Q: How does a small helical binder take hold of a face of adenosylmethionine decarboxylase built largely from strands, where greasy and aromatic side chains lie among polar and acidic ones? Here is the pair.

Target: MHLIIDGYGSNVEILKSEEFIYRLLDQYPAEIGMTKISSPVVVRYTGDDWGISGFVMIAESHISIHTFVERCYVNIDVFSCKDFDAEQAIKDLSERLQLTERTTQLIDRDGQRFSRPGEKDRIAYTRL

Starting binder: HHHLSRREQARRIVGRTRQSVVVAREAMRELAREEAEARSGEARERARRLRRRARRIAIEHAETELEMLEILGDREAYEEMARIYEELMAGS

Predicted complex (target, then binder):
Amino acid sequence: MHLIIDGYGSNVEILKSEEFIYRLLDQYPAEIGMTKISSPVVVRYTGDDWGISGFVMIAESHISIHTFVERCYVNIDVFSCKDFDAEQAIKDLSERLQLTERTTQLIDRDGQRFSRPGEKDRIAYTRL
Amino acid sequence: HHHLSRREQARRIVGRTRQSVVVAREAMRELAREEAEARSGEARERARRLRRRARRIAIEHAETELEMLEILGDREAYEEMARIYEELMAGS
């Protein structure tokens, strides 16, 4: 199961905060019944379209968050080989990140990978 | 947001997949340091196992990135990510 959230209208102070993103990745997996297997990694990236990138490995796969501070935009990926309550995750993450608008995609990617150029796999999209 | 064209969707995916490759590779570097500093075989093997998992995650995102860059026709970015992908496939 792969949940994609594209969030908009967030608070700039949250989106530029390495500490906030770290704490979110450190604490949130347990709230959806997932177990961290390593500490989160958070990197500030600079230059055009700057922000914070965060990543945490969980027993079921991983969670990543990327902020784009000048655009007040965040994307979140929740990858899990087991099911989780995607609607609750969308609600919780929207509240924590103070999103005013979002789009979401839920993809069932059983054994799937993207092919190299010249090969194609199908990607299923679900909008909520 | 409104319905996005295929190219606009690819541009959004490219941005997040590239950053996911960057942060997964940083996790690989941290785990390589943990492996080198490990004081027991168990700690060393745990760090090695986790690094392999982070590498697999980076590979998956790099493959997505390459597909999206092909859609965009961005040859320079494609070749840059292809080099990173080759490094990941070599076990770096």

A: It has to cover the greasy patches while giving any buried polar groups a partner. The starting binder lays two helices against this face. All structures and binding changes here are computed predictions, not measurements.

Q: Each round mutates the baseline, the best binder so far. Take A27->V/R53->Q/E70->L. In helix 1, A27 rests on target V41 and F55. In helix 2, R53 lies against target I37 and M57 and hydrogen-bonds to the backbone of target I58, A59 and S61, while E70 has no lasting contact. How does this fare?

A: About equally, by prediction, so the baseline stays. The binder sits differently: V27 meets target V43, Q53 meets target F55 and M57 without those backbone bonds, and L70 stays free. The new arrangement may offset the lost bonds.

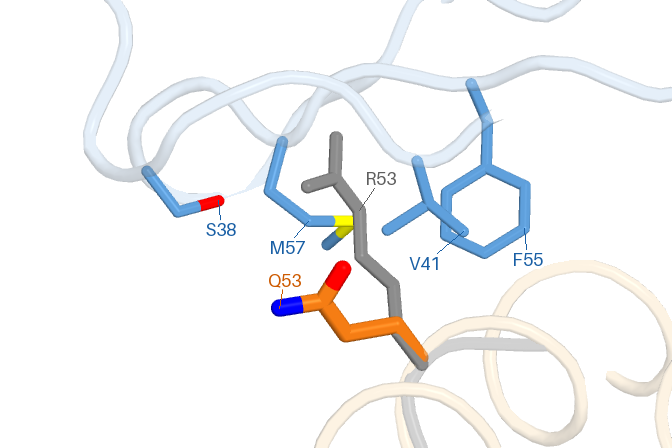
R53->Q near target S38, V41, F55 and M57, with the old binder overlaid on the new pose; old side chains are gray, new ones orange and target residues blue. These views use one predicted model apiece and draw its polar contacts as dashes; the description keeps to bonds found in a majority of the models.

Q: In helix 2, R46 bonds to the backbone of target I37, E60 grazes target Q112, and L66 has no steady partner. Would R46->A/E60->L/L66->Q hurt the grip?

A: Yes, predicted binding weakens, and no reliable pose emerges. Alanine cannot make arginine's hydrogen bond, a plausible cost, though the other mutations may contribute.

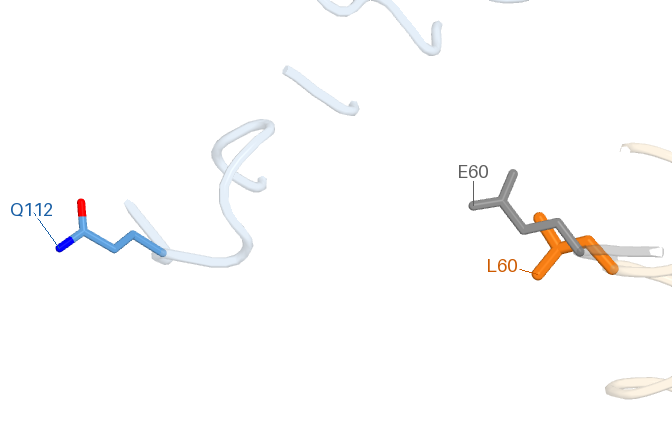
E60->L beside target Q112.

Q: Is R53->Y alone, replacing the arginine that bonds to the target's loop, a poorer binder?

A: Yes, it is predicted to be poorer, with an uncertain pose. A rigid ring probably cannot reproduce arginine's several bonds to backbone carbonyls.

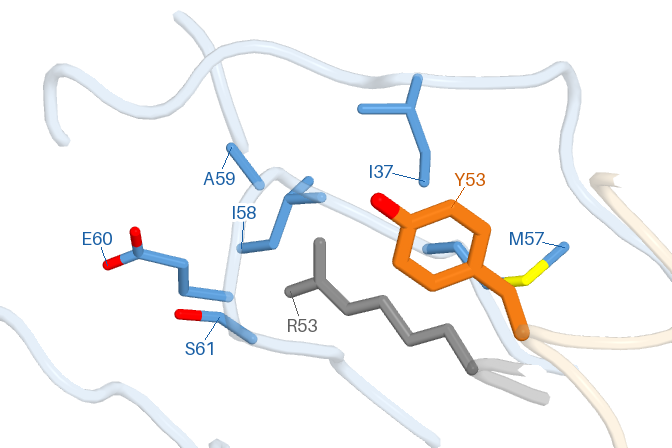
R53->Y with target I37, M57 and the loop from I58 to S61.

Q: E30 in helix 1 brushes target V41, E60 brushes target Q112, and T64 in helix 2 leans on target F114. Does E30->L/E60->T/T64->S leave binding better or worse?

A: Neither; modelled binding is about equal, and the baseline stands. The pose shifts and L30 settles on target V41, while T60 and S64 have no steady contact. A gain and a loss may cancel.

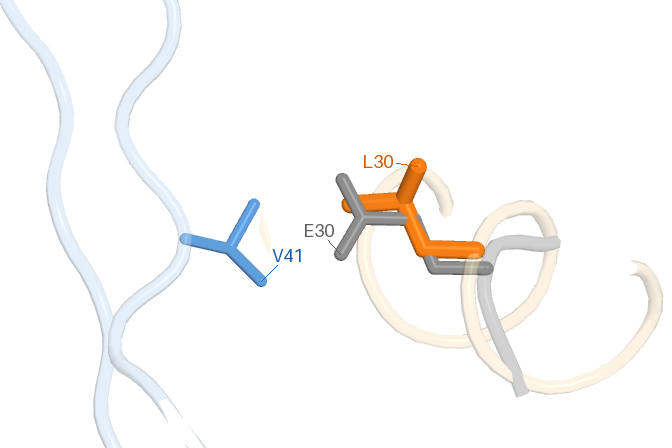
E30->L beside target V41.

Q: In helix 2, L50 covers target I37 and M57, E63 skims target R113, and E67 has no regular partner. Is L50->I/E63->K/E67->D expected to increase affinity?

A: No; a large decrease is expected, with no dependable pose. Isoleucine and aspartate favor helices less than the residues they replace, and lysine could repel target R113. The causes cannot be separated.

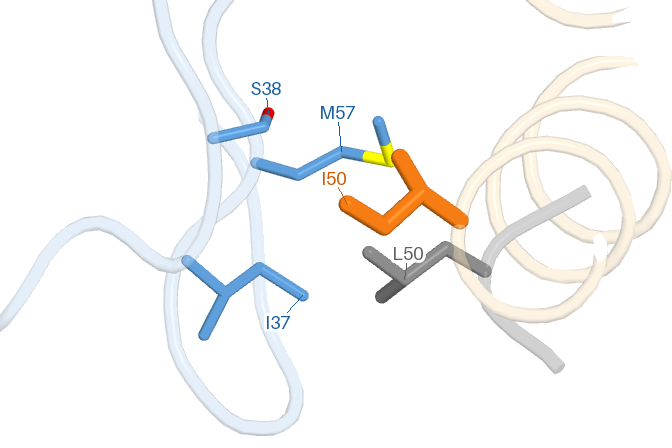
L50->I with target I37, S38 and M57.

Q: V23 in helix 1 nestles against target V41, S53, G54 and F55, and A27 against target V41 and F55. H61 in helix 2 bonds to target H62 and touches target F79. How does V23->Y/A27->Q/H61->W fare?

A: Far worse, in the prediction, and its placement is uncertain. All three side chains grow where the surfaces already meet, so crowding is a reasonable guess.

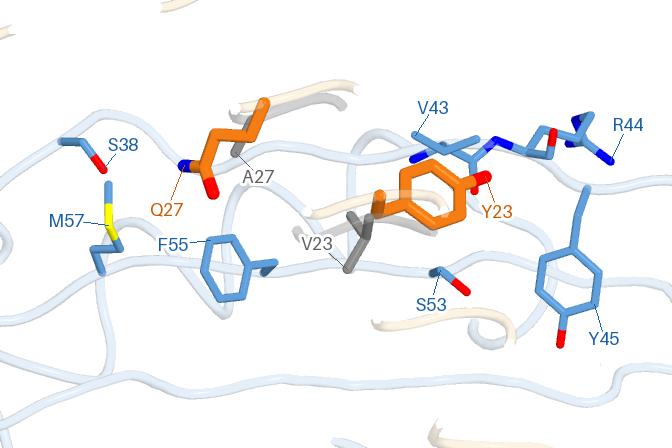
V23->Y/A27->Q overlaid on the earlier pose, near target V43, Y45, S53, F55 and M57.

Q: In helix 1, R12 has no steady contact, while R16 forms a salt bridge with target D6 and touches target N75. E63 skims target R113. Would R12->P/R16->Q/E63->Q hurt the grip?

A: Yes, computed binding weakens, without a trustworthy pose. Glutamine lacks the charge for the salt bridge, and proline can break a helix; either might be responsible.

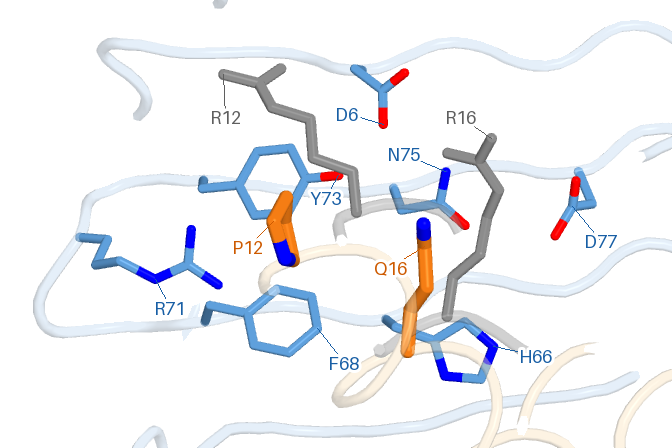
R12->P/R16->Q near target D6, Y73, N75 and D77.

Q: Is E30->R, at the glutamate that just brushes target V41, a poorer binder?

A: No, it is predicted to be better, and becomes the baseline. The pose shifts and R30 lies against target V41. Leucine also reached that valine without a net gain, albeit among other mutations, so the charge reversal may matter. The contacts leave this open.

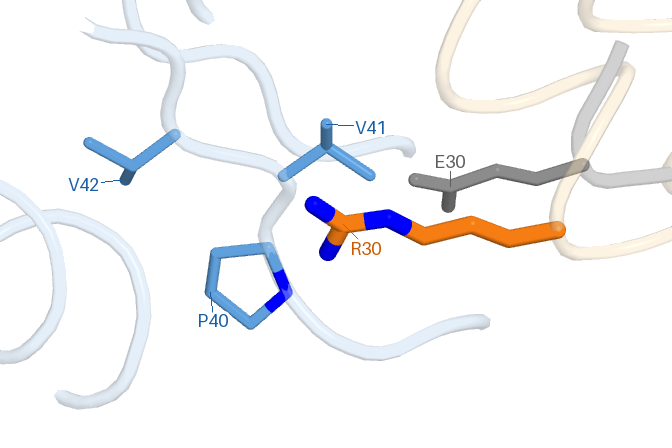
E30->R beside target P40, V41 and V42.

Q: R16 pairs with target D6 and touches target N75, R30 lies on target V41, and L50 covers target I37 and M57. Does R16->I/R30->M/L50->Y leave binding better or worse?

A: Worse, as modelled. In a shifted pose, I16 keeps target N75 but has no salt bridge, M30 keeps target V41, and Y50 keeps only target I37. Binder R46 also loses its backbone bond. These losses probably outweigh a few new contacts elsewhere.

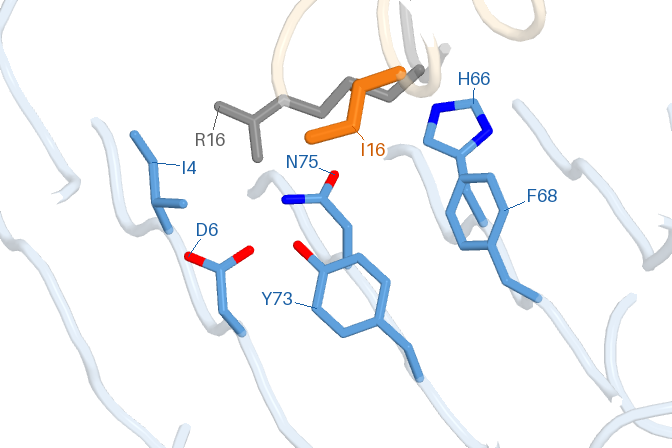
R16->I near target I4, D6, Y73 and N75.

Q: H1, at the binder's tip, has no lasting contact. Is H1->Q expected to increase affinity?

A: No change is expected, and it is not kept. Q1 is equally detached. Binder R16 gains a salt bridge to target D77, which so remote a mutation does not readily explain.

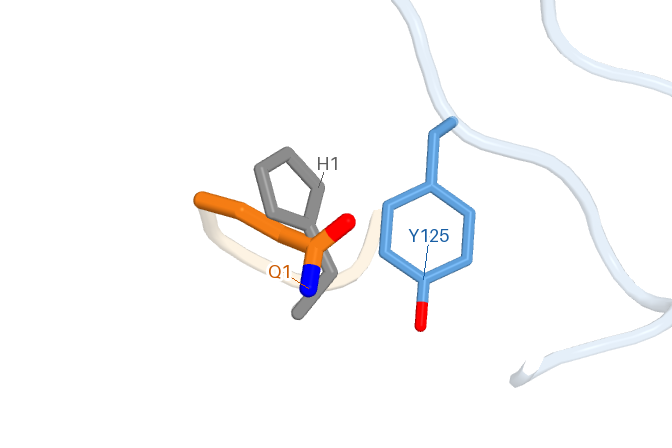
H1->Q, with the old binder overlaid on the new pose and target Y125 drawn.

Q: In helix 1, G15 has no steady partner, S20 bonds to target H66, and V23 sits against target V41, S53, G54 and F55. How does G15->M/S20->Q/V23->A fare?

A: It is predicted to fare better, and all three carry forward. M15 spreads over target F68, R71 and Y73, Q20 bonds to target S64 and H66, and A23 touches target F55. As the pose shifts, binder A24 also reaches target F55 and binder R16 pairs with target D77, while binder R30 leaves target V41 and binder H61 loses its bond to target H62. Aromatic coverage, longer polar reach and a closer fit could each help.

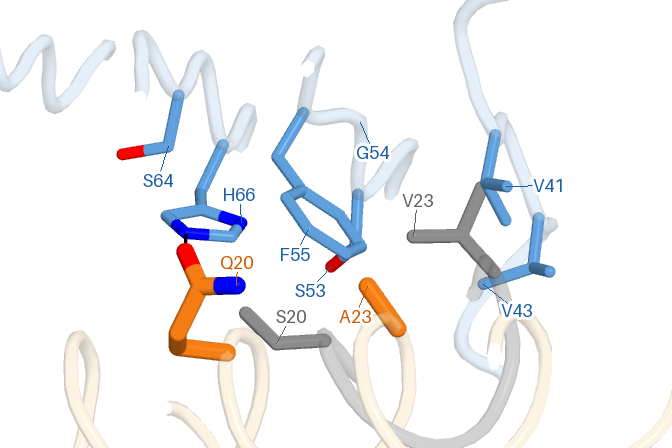
S20->Q/V23->A near target V41, S53, F55, S64 and H66.

Q: M15 now covers target F68, R71 and Y73, A24 touches target F55, and E65 in helix 2 has no steady contact. Would M15->A/A24->L/E65->Q hurt the grip?

A: Yes, predicted binding falls sharply, and no pose is convincing. Alanine would uncover the aromatic patch and leucine might crowd target F55, but neither is tested alone.

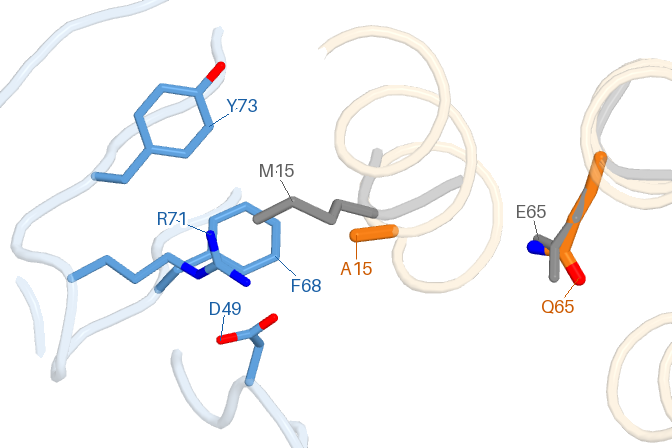
M15->A/E65->Q overlaid on the earlier pose, with target D49, F68, R71 and Y73.

Q: R16 touches target N75 and pairs with target D77. Is R16->H a poorer binder?

A: Yes, far poorer by prediction, with no reliable pose. Histidine is shorter and mostly neutral. Together with the glutamine and isoleucine variants, this suggests that the target's aspartates favor a long, positive side chain here.

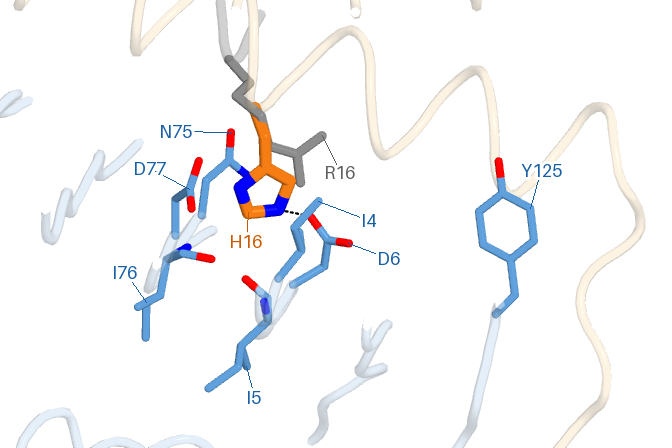
R16->H near target I4, D6, N75 and D77.

Q: Q19 in helix 1 lies against target Y45, S53, H66 and F68, and bonds to that serine. Does Q19->R leave binding better or worse?

A: Far better in the prediction, making it the baseline. R19 retains those contacts and adds hydrogen bonds to the backbone of target D49, I52 and T67. Its long stem apparently fits among the rings while its tip reaches carbonyls that glutamine cannot.

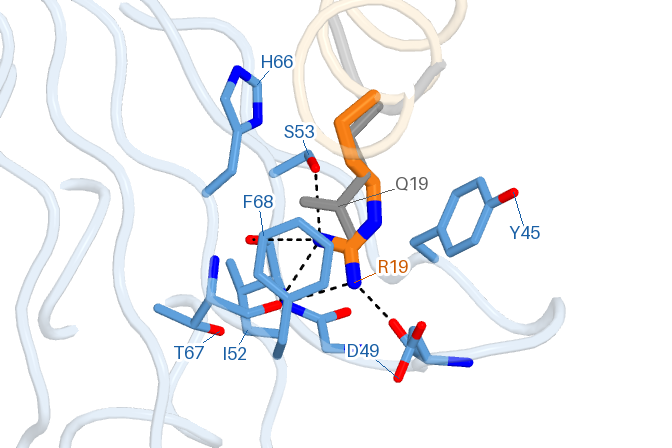
Q19->R among target Y45, D49, I52, S53, H66, T67 and F68.

Q: By now R12 rests on target D6 and Y73, R30 only skims target V41 to V43, and L50 covers target I37, S38 and M57. Is R12->N/R30->H/L50->F expected to increase affinity?

A: No; a large decrease is expected. N12 and H30 make no steady contact, F50 misses target M57, and binder R19 and R46 each lose a backbone bond. Tyrosine at 50 also missed that methionine, so rings may fit poorly there, though both came with other mutations.

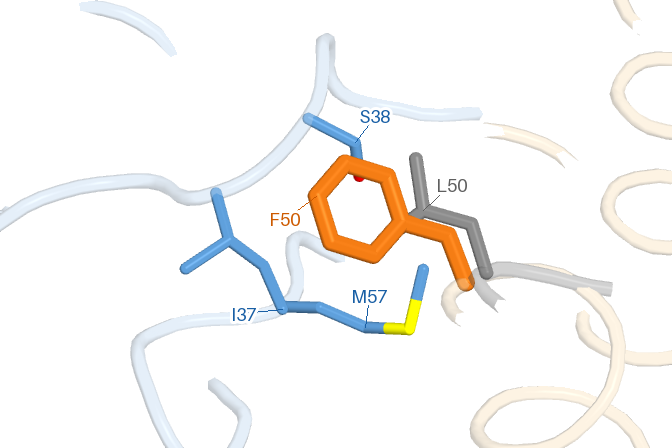
L50->F with target I37, S38 and M57.

Q: A27 rests on target V41 and F55. How does A27->L fare?

A: About equally in computed binding, so alanine stays. L27 keeps both contacts and adds target M57. There seems to be room, but filling it brings no clear benefit.

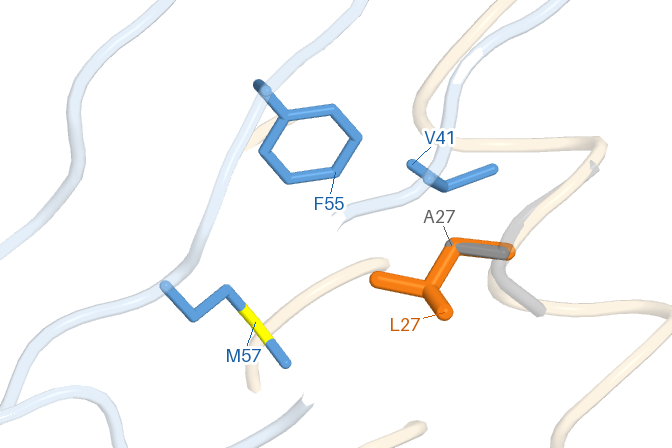
A27->L with target V41, F55 and M57.

Q: Would R12->Q, replacing the arginine on target D6 and Y73, hurt the grip?

A: No, predicted binding holds steady, and the baseline is unchanged. Q12 stays on target Y73 and hydrogen-bonds to it and to target Y8, perhaps compensating for leaving target D6.

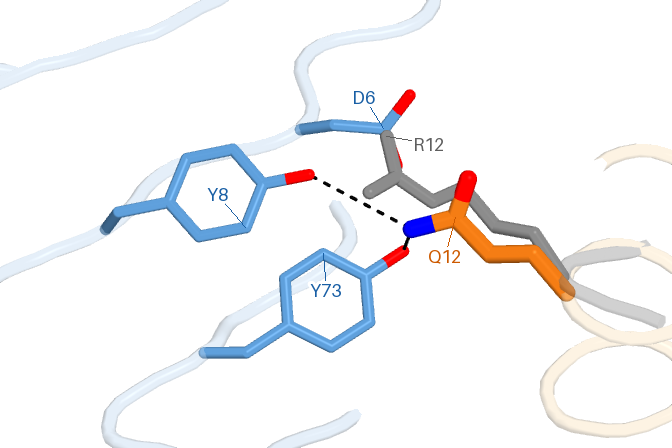
R12->Q with target D6, Y8 and Y73.

Q: Is M15->L, at the methionine spanning target F68, R71 and Y73, a poorer binder?

A: No, it is predicted to be equivalent; methionine stays. L15 touches only target F68, hinting that this ring is the part of the patch most worth covering.

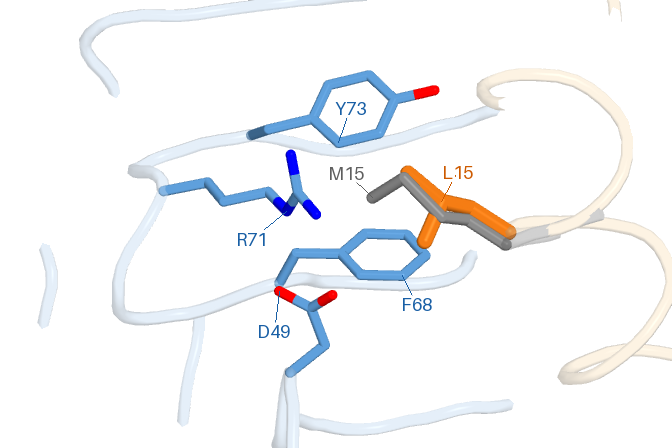
M15->L near target D49, F68, R71 and Y73.

Q: I57 in helix 2 sits against target M57 and H62. Does I57->W leave binding better or worse?

A: Worse, as modelled. W57 touches and bonds to target H62 but leaves target M57. Binder L50 loses target S38, and binder R53 its bond to target I58. The bulky ring probably displaces this stretch of helix.

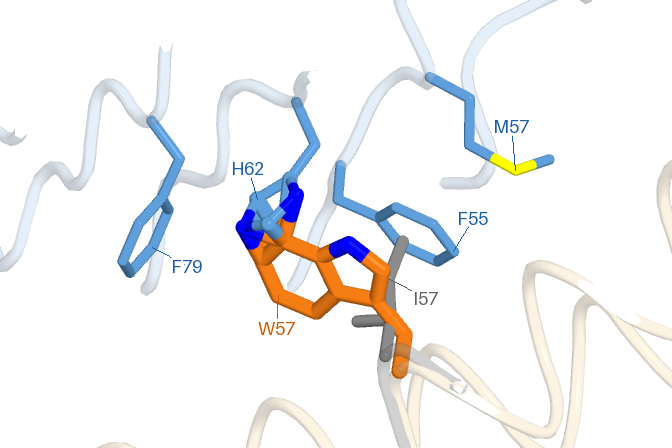
I57->W with target F55, M57, H62 and F79.

Q: Which design is best overall?

A: The one carrying G15->M/Q19->R/S20->Q/V23->A/E30->R. It is predicted to bind far better than the start, with a confidently modelled interface.

Final binder: HHHLSRREQARRIVMRTRRQVVAAREAMRRLAREEAEARSGEARERARRLRRRARRIAIEHAETELEMLEILGDREAYEEMARIYEELMAGS

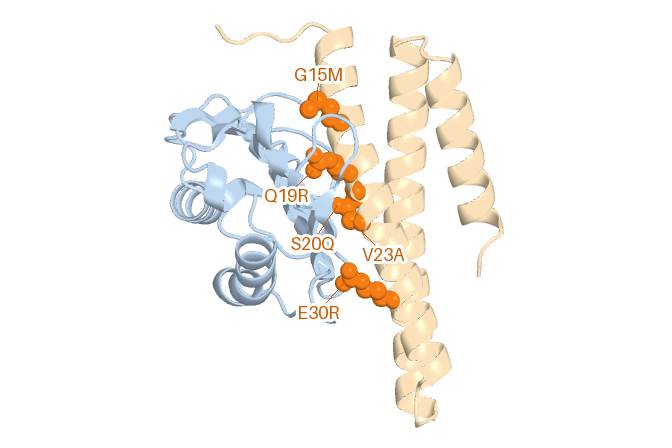
The whole final complex, with the target pale blue, the binder pale orange and side chains that differ from the start as orange spheres.

Q: What does this target want from a binder?

A: The predictions most clearly favor arginines in helix 1: R19, reaching past target Y45, H66 and F68 to the backbone, and R16, beside target N75 and near the aspartates, although its salt bridge comes and goes. They favor methionine or leucine at 15 over target F68, and accept arginine or glutamine at 12. Q20 at target H66 and alanines at 23 and 24 on target F55 suit the final pose, though none is tested alone. Position 27 takes alanine or leucine, and arginine is preferred to glutamate at 30 for unclear reasons.

In helix 2, the predictions favor keeping R46 and R53 bonded to the target's loop backbone, with aliphatic L50 and I57 over target M57. They disfavor histidine at 16, tyrosine at 53 and tryptophan at 57 and, less certainly, rings at 23 or 50 and proline within helix 1.